Design review of a minibinder against a 6-phosphogluconate dehydrogenase family domain

The target came from the NAD-binding domain of a 6-phosphogluconate dehydrogenase family protein of Mycobacteriales. The site was a largely hydrophobic surface made up of strands, neighbouring helices and the loops between them.

Target sequence: MCVLGLGLIGGSIMRATAAAGREVFGYNRSVEGAHGARTEGFDASTDLSATLNRAADIEALIVLAVPMPALPNMLAHIRESAPTVR

Starting design, a 70-residue minibinder: SIEEEFEGTGRVAALVYDPERDEITLYIYEKSPSGRSFFRRTMPKSNLKEAIERIFRAAGIPSEEVEVVQ

Predicted structure:
């Protein structure tokens, strides 16, 4: 499972997936958010293109977990970063 | 839209949080050779466990393995 956005909701998804014993990795735009997840032992990155390519390679379910105001910017960033996920 | 950005992907999900209403909207998009399916449901944020259980079902993870901390 690939989680885009590691705020409150994305963090909950990531923790629940790991607790179920399944592979999970995430993306967060801010270094602080990605670092926080990594200190909890999760695989998190600030590189959206690399994250999307990894998800495509293993056919992971992609989950967007963002507040509504952030959704347009996330979608625009995805469009710029990940032609291979299409 | 979410669907347009992931048109080539077989499955994608979204959990979008509306801080003004304290609600979450669950989106699940699936594409198959025969067509597409779409699921959308808005629910209170307190229903986050149910939303994650639906995401797990789409990912093939049994729902009894879901442990959500709010």

All structures and changes in binding described here were computed, not measured. Mutations were made only in the binder, and target residues are labelled as such.

1. V12P changed a valine in the binder's first strand that lay against target I62. The prediction placed this mutant far below the starting design. No reliable bound arrangement emerged. Proline lacks a backbone NH and fits poorly within strands, so it probably distorted the segment where binder A13 and L15 paired with the target backbone. The mutation was dropped.

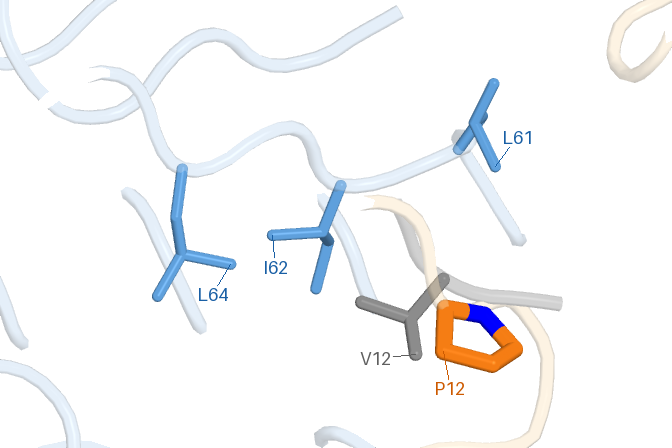
V12P is shown with target L61, I62 and L64, with the old side chain in gray, the new one in orange and target residues in blue. These views use one predicted model apiece and draw its polar contacts as dashes; the text counts only contacts that most of the models share.

2. E7A, A13P and A14S were made together. Loop residue E7 grazed target R86; in the first strand, A13 formed backbone hydrogen bonds with target I62 and L64, and A14 brushed target L64. Predicted affinity diminished versus the starting design, which was kept. The binder shifted, and although S14 gained a hydrogen bond to the target L64 backbone, P13 lost the bond to target I62. Proline's missing NH was a plausible cause, though not an isolated one.

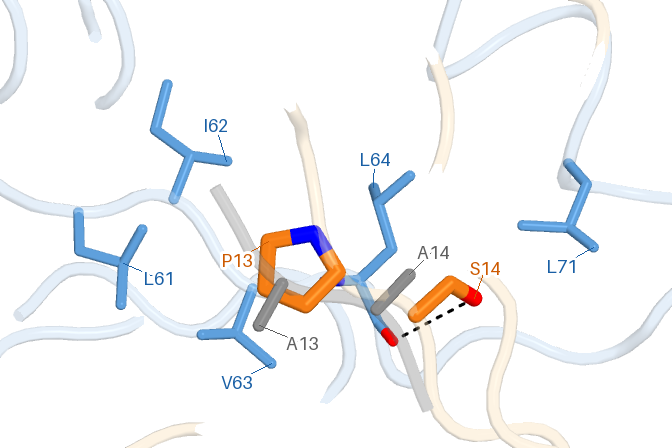
A13P and A14S are shown with target L61, I62, V63, L64 and L71.

3. F6H, A13L and E67K altered three regions. F6, in the first helix, contacted target I62, L64, I78 and V85; A13 paired with the target strand; and loop residue E67 skimmed target A16 and A19. Computed affinity worsened sharply against the starting design, and the set was dropped. The complex could not be modelled with confidence. A polar histidine among hydrophobic residues or a crowding leucine could each have been responsible.

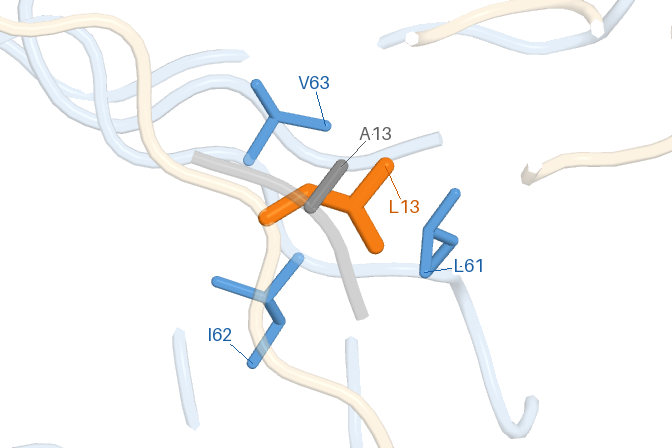
A13L is shown beside target L61, I62 and V63.

4. E65R reversed the charge of a loop residue resting on target A20. The short version was better predicted binding, and this became the best design so far. Arginine kept the contact and added a hydrogen bond to the target A20 backbone, which may have helped: its long side chain carries donors that glutamate lacks. Contacts around the binder's first helix also rearranged, with F6 reaching target L75.

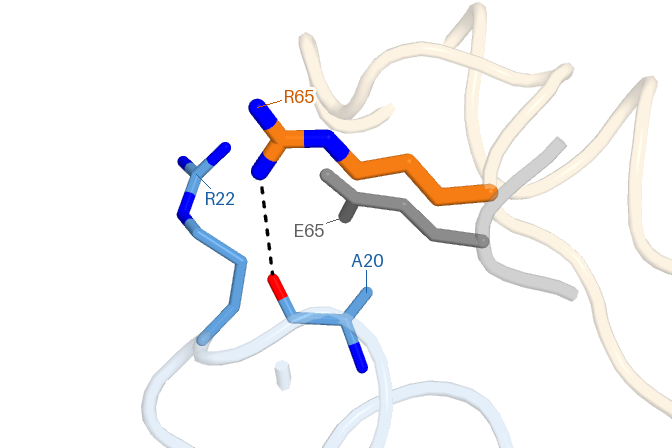
E65R is shown with target A20 and R22.

5. E5K, E7F and L15T came together. Helix residue E5 formed a salt bridge and a hydrogen bond with target R79, which E7 grazed, while strand residue L15 lay against target I9 and I13. The set impaired modelled binding relative to the best design so far and was dropped. K5 held no steady contact, F7 only brushed target R86, and T15 lost target I13. Charge repulsion or reduced hydrophobic cover could have explained the decline.

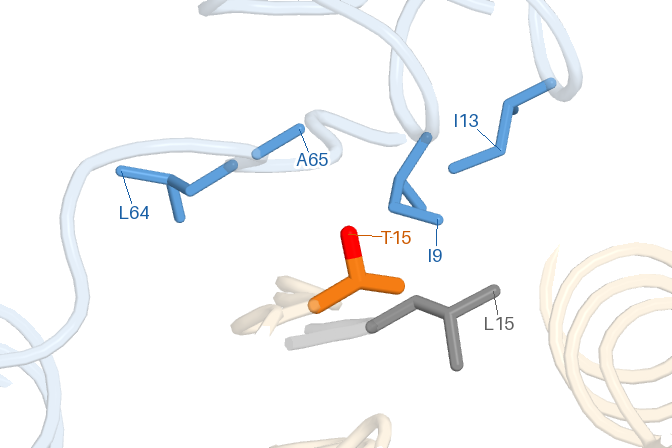
L15T is shown with target I9, I13, L64 and A65.

6. L15Y changed only the leucine that contacted target I9 and I13. Its predicted binding fell below the best design so far, so leucine stayed. Tyrosine kept both contacts and reached target V63, but binder R11 lost its backbone bond to target I62, and binder Y17 lost target I9. The larger ring seemed to fit at its neighbours' expense.

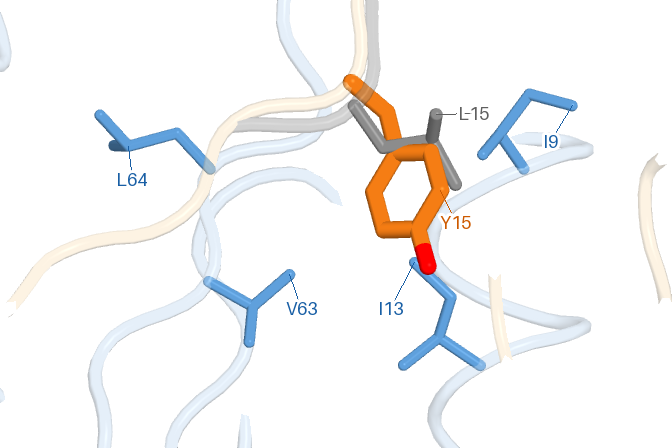
L15Y is shown among target I9, I13, V63 and L64.

7. E4K, K45Y and R65K were combined. Helix residue E4 had no steady contact, loop residue K45 touched target L8, and R65 bonded to the target A20 backbone. Predicted affinity improved greatly, making this the best design so far. Y45 covered target L8 and I9, K4 grazed target R79, and K65 stayed on target A20 without the hydrogen bond. An aromatic ring plausibly suited the two aliphatic side chains better than lysine had, but this mutant did not separate the three effects.

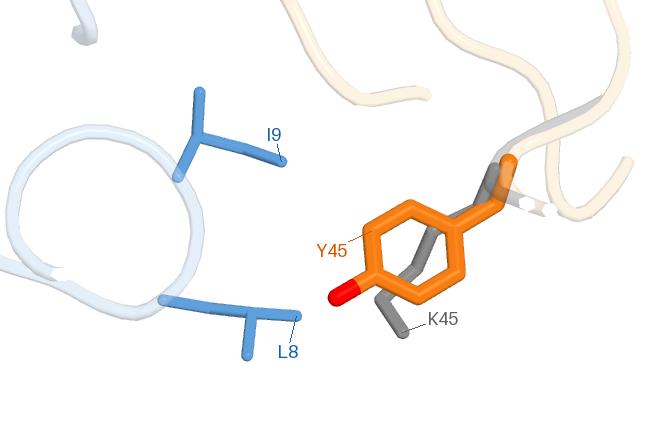
K45Y is shown with target L8 and I9.

8. L15K replaced the strand leucine facing target I9 and I13. Computed affinity worsened greatly against the best design so far, and the mutation was dropped. Lysine kept target I9 and the backbone bond to target L64 but lost target I13, while binder Y45 lost target L8. Placing a charge in this hydrophobic patch was probably costly. Together with threonine and tyrosine, it suggested a need for leucine's size and nonpolar character.

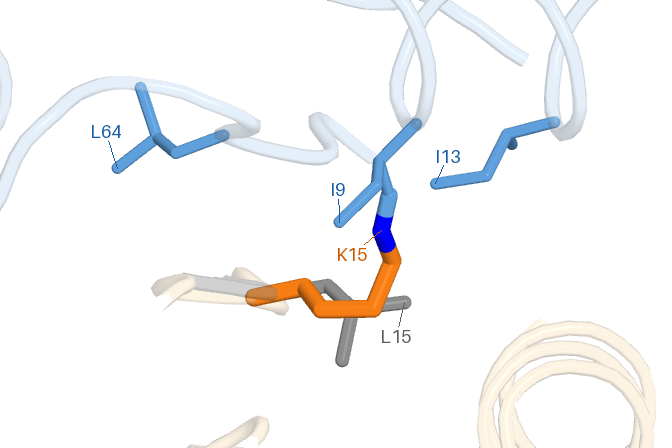
L15K is shown with target I9, I13 and L64.

9. F56L, G60V and I61V changed the second helix and the following loop. F56 spanned target M1, A16, T17 and A20; I61 lay against target R22, which G60 grazed. In short, much worse binding was predicted, and the best design so far stood. Of the ring's partners, L56 kept only target T17, though it added a backbone hydrogen bond with target R22. V61 lost steady contact. The smaller side chains at 56 and 61 may have left this surface underfilled, and V60 may have strained the loop.

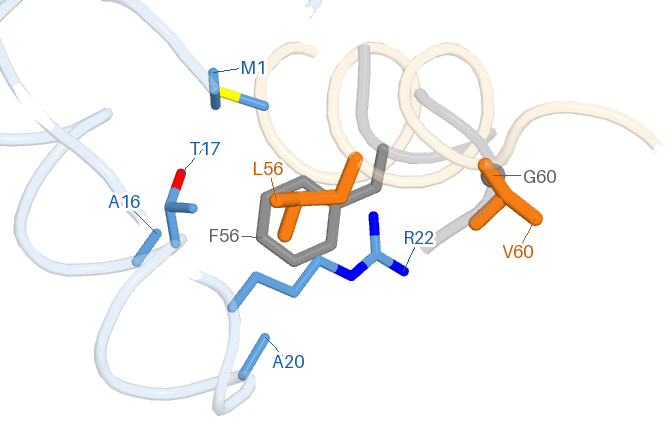
F56L and G60V are shown with target M1, A16, T17, A20 and R22.

10. K4E restored the original glutamate where lysine had only grazed target R79. It was informative because it hardly moved predicted binding, and K4 stayed. Glutamate made no steady contact. Position 4 therefore seemed to have contributed little to mutant 7, leaving K45Y and R65K as the likelier sources of that gain.

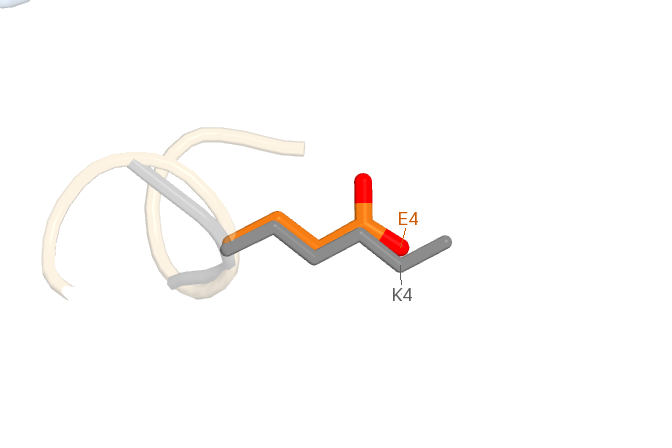
K4E is shown with no target residue close enough to be drawn.

11. Y17W enlarged a first-strand tyrosine that rested on target I9. The prediction placed it far below the best design so far, and it was dropped. Tryptophan kept target I9, reached target P67 and formed backbone bonds with target V66 and M68. Meanwhile the first helix traded contacts, with binder F6 losing target L75. These changes did not clearly explain so large a decline.

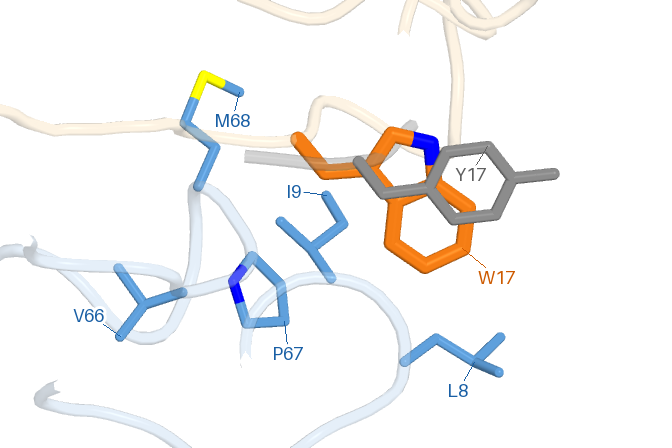
Y17W is shown with target L8, I9, V66, P67 and M68.

12. I2M changed a first-helix residue that touched target L71. Predicted affinity was about that of the best design so far, and the mutation was not adopted. Methionine contacted target M68 instead, and binder E5 lost its salt bridge to target R79. One hydrophobic contact apparently substituted for another.

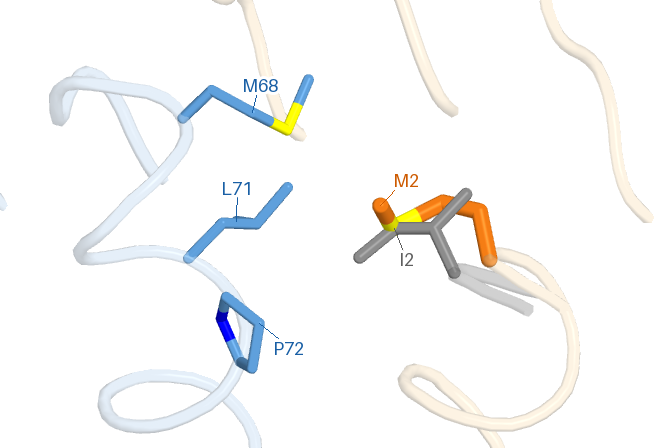
I2M is shown with target M68, L71 and P72.

13. Y17F removed the hydroxyl from the tyrosine on target I9. Computed affinity worsened greatly against the best design so far, so tyrosine stayed. Phenylalanine added contacts with target V66 and P67, but binder Y45 lost target L8 and binder I55 lost target M1. Both replacements at 17 lacked the hydroxyl, suggesting that it mattered, although no target partner for it was apparent.

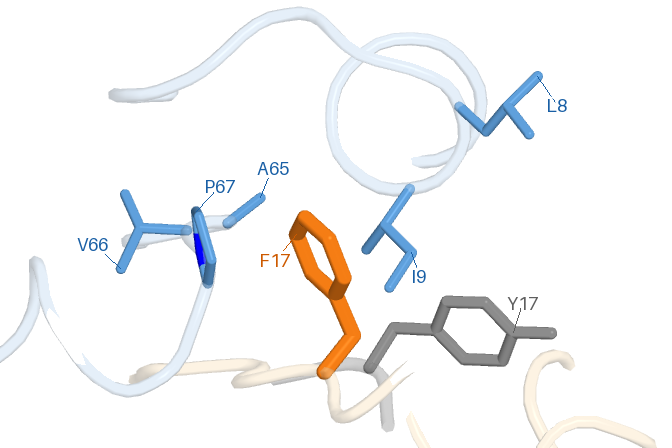
Y17F is shown with target L8, I9, A65, V66 and P67.

14. E5A, K65E and E67R altered three charges. E5 touched target P72 and held target R79 by a salt bridge and a backbone hydrogen bond; K65 lay on target A20; and E67 grazed target A16. The short version was little predicted change, and the best design so far stood. A5 kept only the backbone bond, E65 formed a salt bridge with target R22, and R67 still grazed target A16. Either the salt bridges offset each other or neither mattered much.

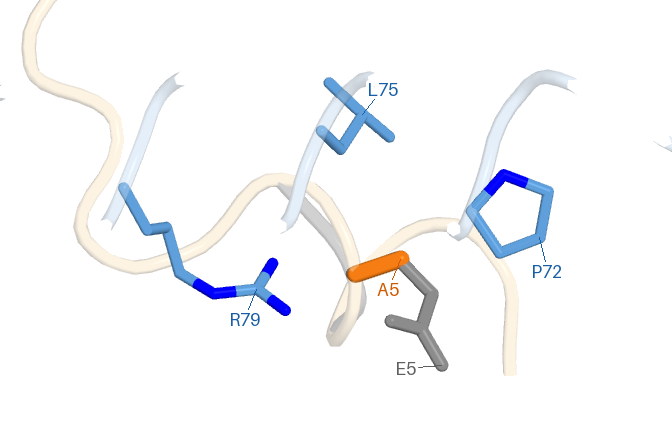
E5A is shown with target P72, L75 and R79.

15. I2M, G10R and I52V were combined. I2 touched target L71, loop residue G10 had no steady contact, and I52 in the second helix lay against target S12 and I13. The set improved modelled binding and became the best design so far. M2 contacted target M68 and L71, R10 brushed target R86, and V52 only skimmed target I13 and A16. Binder R11 gained a hydrogen bond to the target E59 backbone. Since I2M alone had been neutral, the gain probably required G10R, I52V or both.

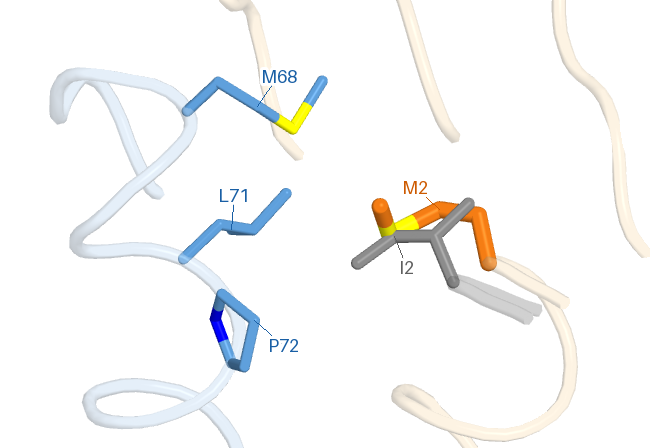
I2M is shown beside target M68, L71 and P72.

16. T9S, V12L and A14D changed the first strand and the loop before it. T9 touched target I78, V12 touched target L64 and I78, and A14 touched target L64 and L71. Predicted binding fell far below the best design so far, and the set was dropped. The binder shifted, with S9 and L12 moving toward target L61 and the first helix losing contacts. Aspartate against the hydrophobic target L64 was a plausible cause, as was leucine's extra bulk.

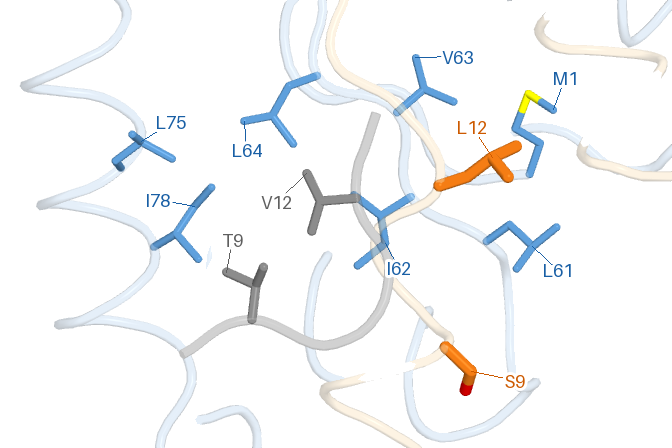
V12L and T9S are shown with target residues including L61, I62, L64 and I78.

17. A13L, I55Y and G60S were made together. A13 paired with target I62 and L64 and touched target V63; helix residue I55 contacted target M1 and V63; and G60 grazed target R22. Predicted affinity diminished greatly versus the best design so far, and the set was dropped. No dependable complex emerged. Two larger side chains may have crowded target V63. Both mutants containing A13L ended this way, although it was never tested alone.

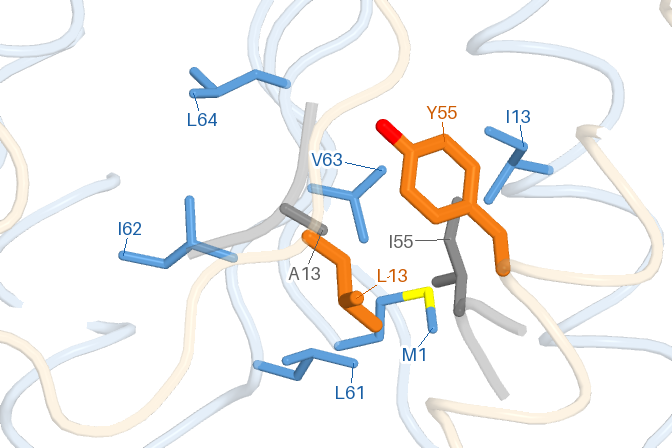
A13L and I55Y are shown with target M1, I13, L61, I62, V63 and L64.

The best design overall was mutant 15, predicted to bind far better than the start. It carried I2M, E4K, G10R, K45Y, I52V and E65K.

Final sequence: SMEKEFEGTRRVAALVYDPERDEITLYIYEKSPSGRSFFRRTMPYSNLKEAVERIFRAAGIPSEKVEVVQ

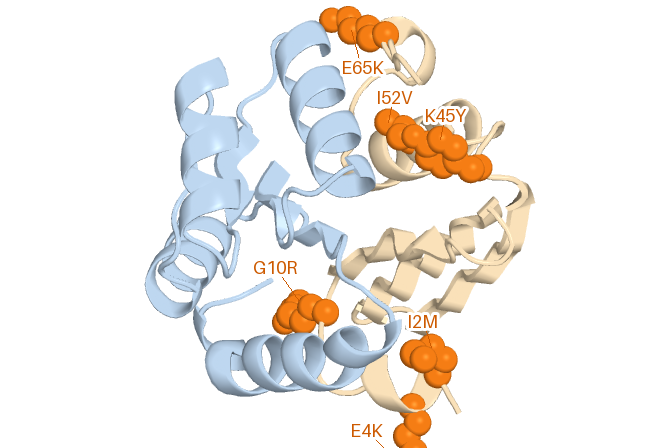
The whole final complex is shown with the target in pale blue, the binder in pale orange and side chains that differ from the start as orange spheres.

The predictions favored a binder strand paired with the backbone of target I62 and L64, with hydrophobic contacts on both sides. Along that strand they favored compact nonpolar residues at 12 to 14, leucine at 15 against target I9 and I13, and specifically tyrosine at 17. Around it, the best design placed Y45 on target L8 and I9, I55 on target M1 and V63, F56 across target A16, T17 and A20, and M2 and F6 along target M68, L71 and L75. Support for these surrounding residues came mostly from contacts and combined mutations.

Charge appeared negotiable at the rim. Position 4 accepted either sign, and arginine at 65 was predicted to outperform glutamate, although glutamate was tolerated in a later combination. The predictions disfavored mutants that put proline, charge or extra bulk into positions 12 to 15, and the one that trimmed F56 and I61. Added contacts at a single residue were a poor guide, as the substitutions at 15 and 17 that gained them still lowered predicted binding.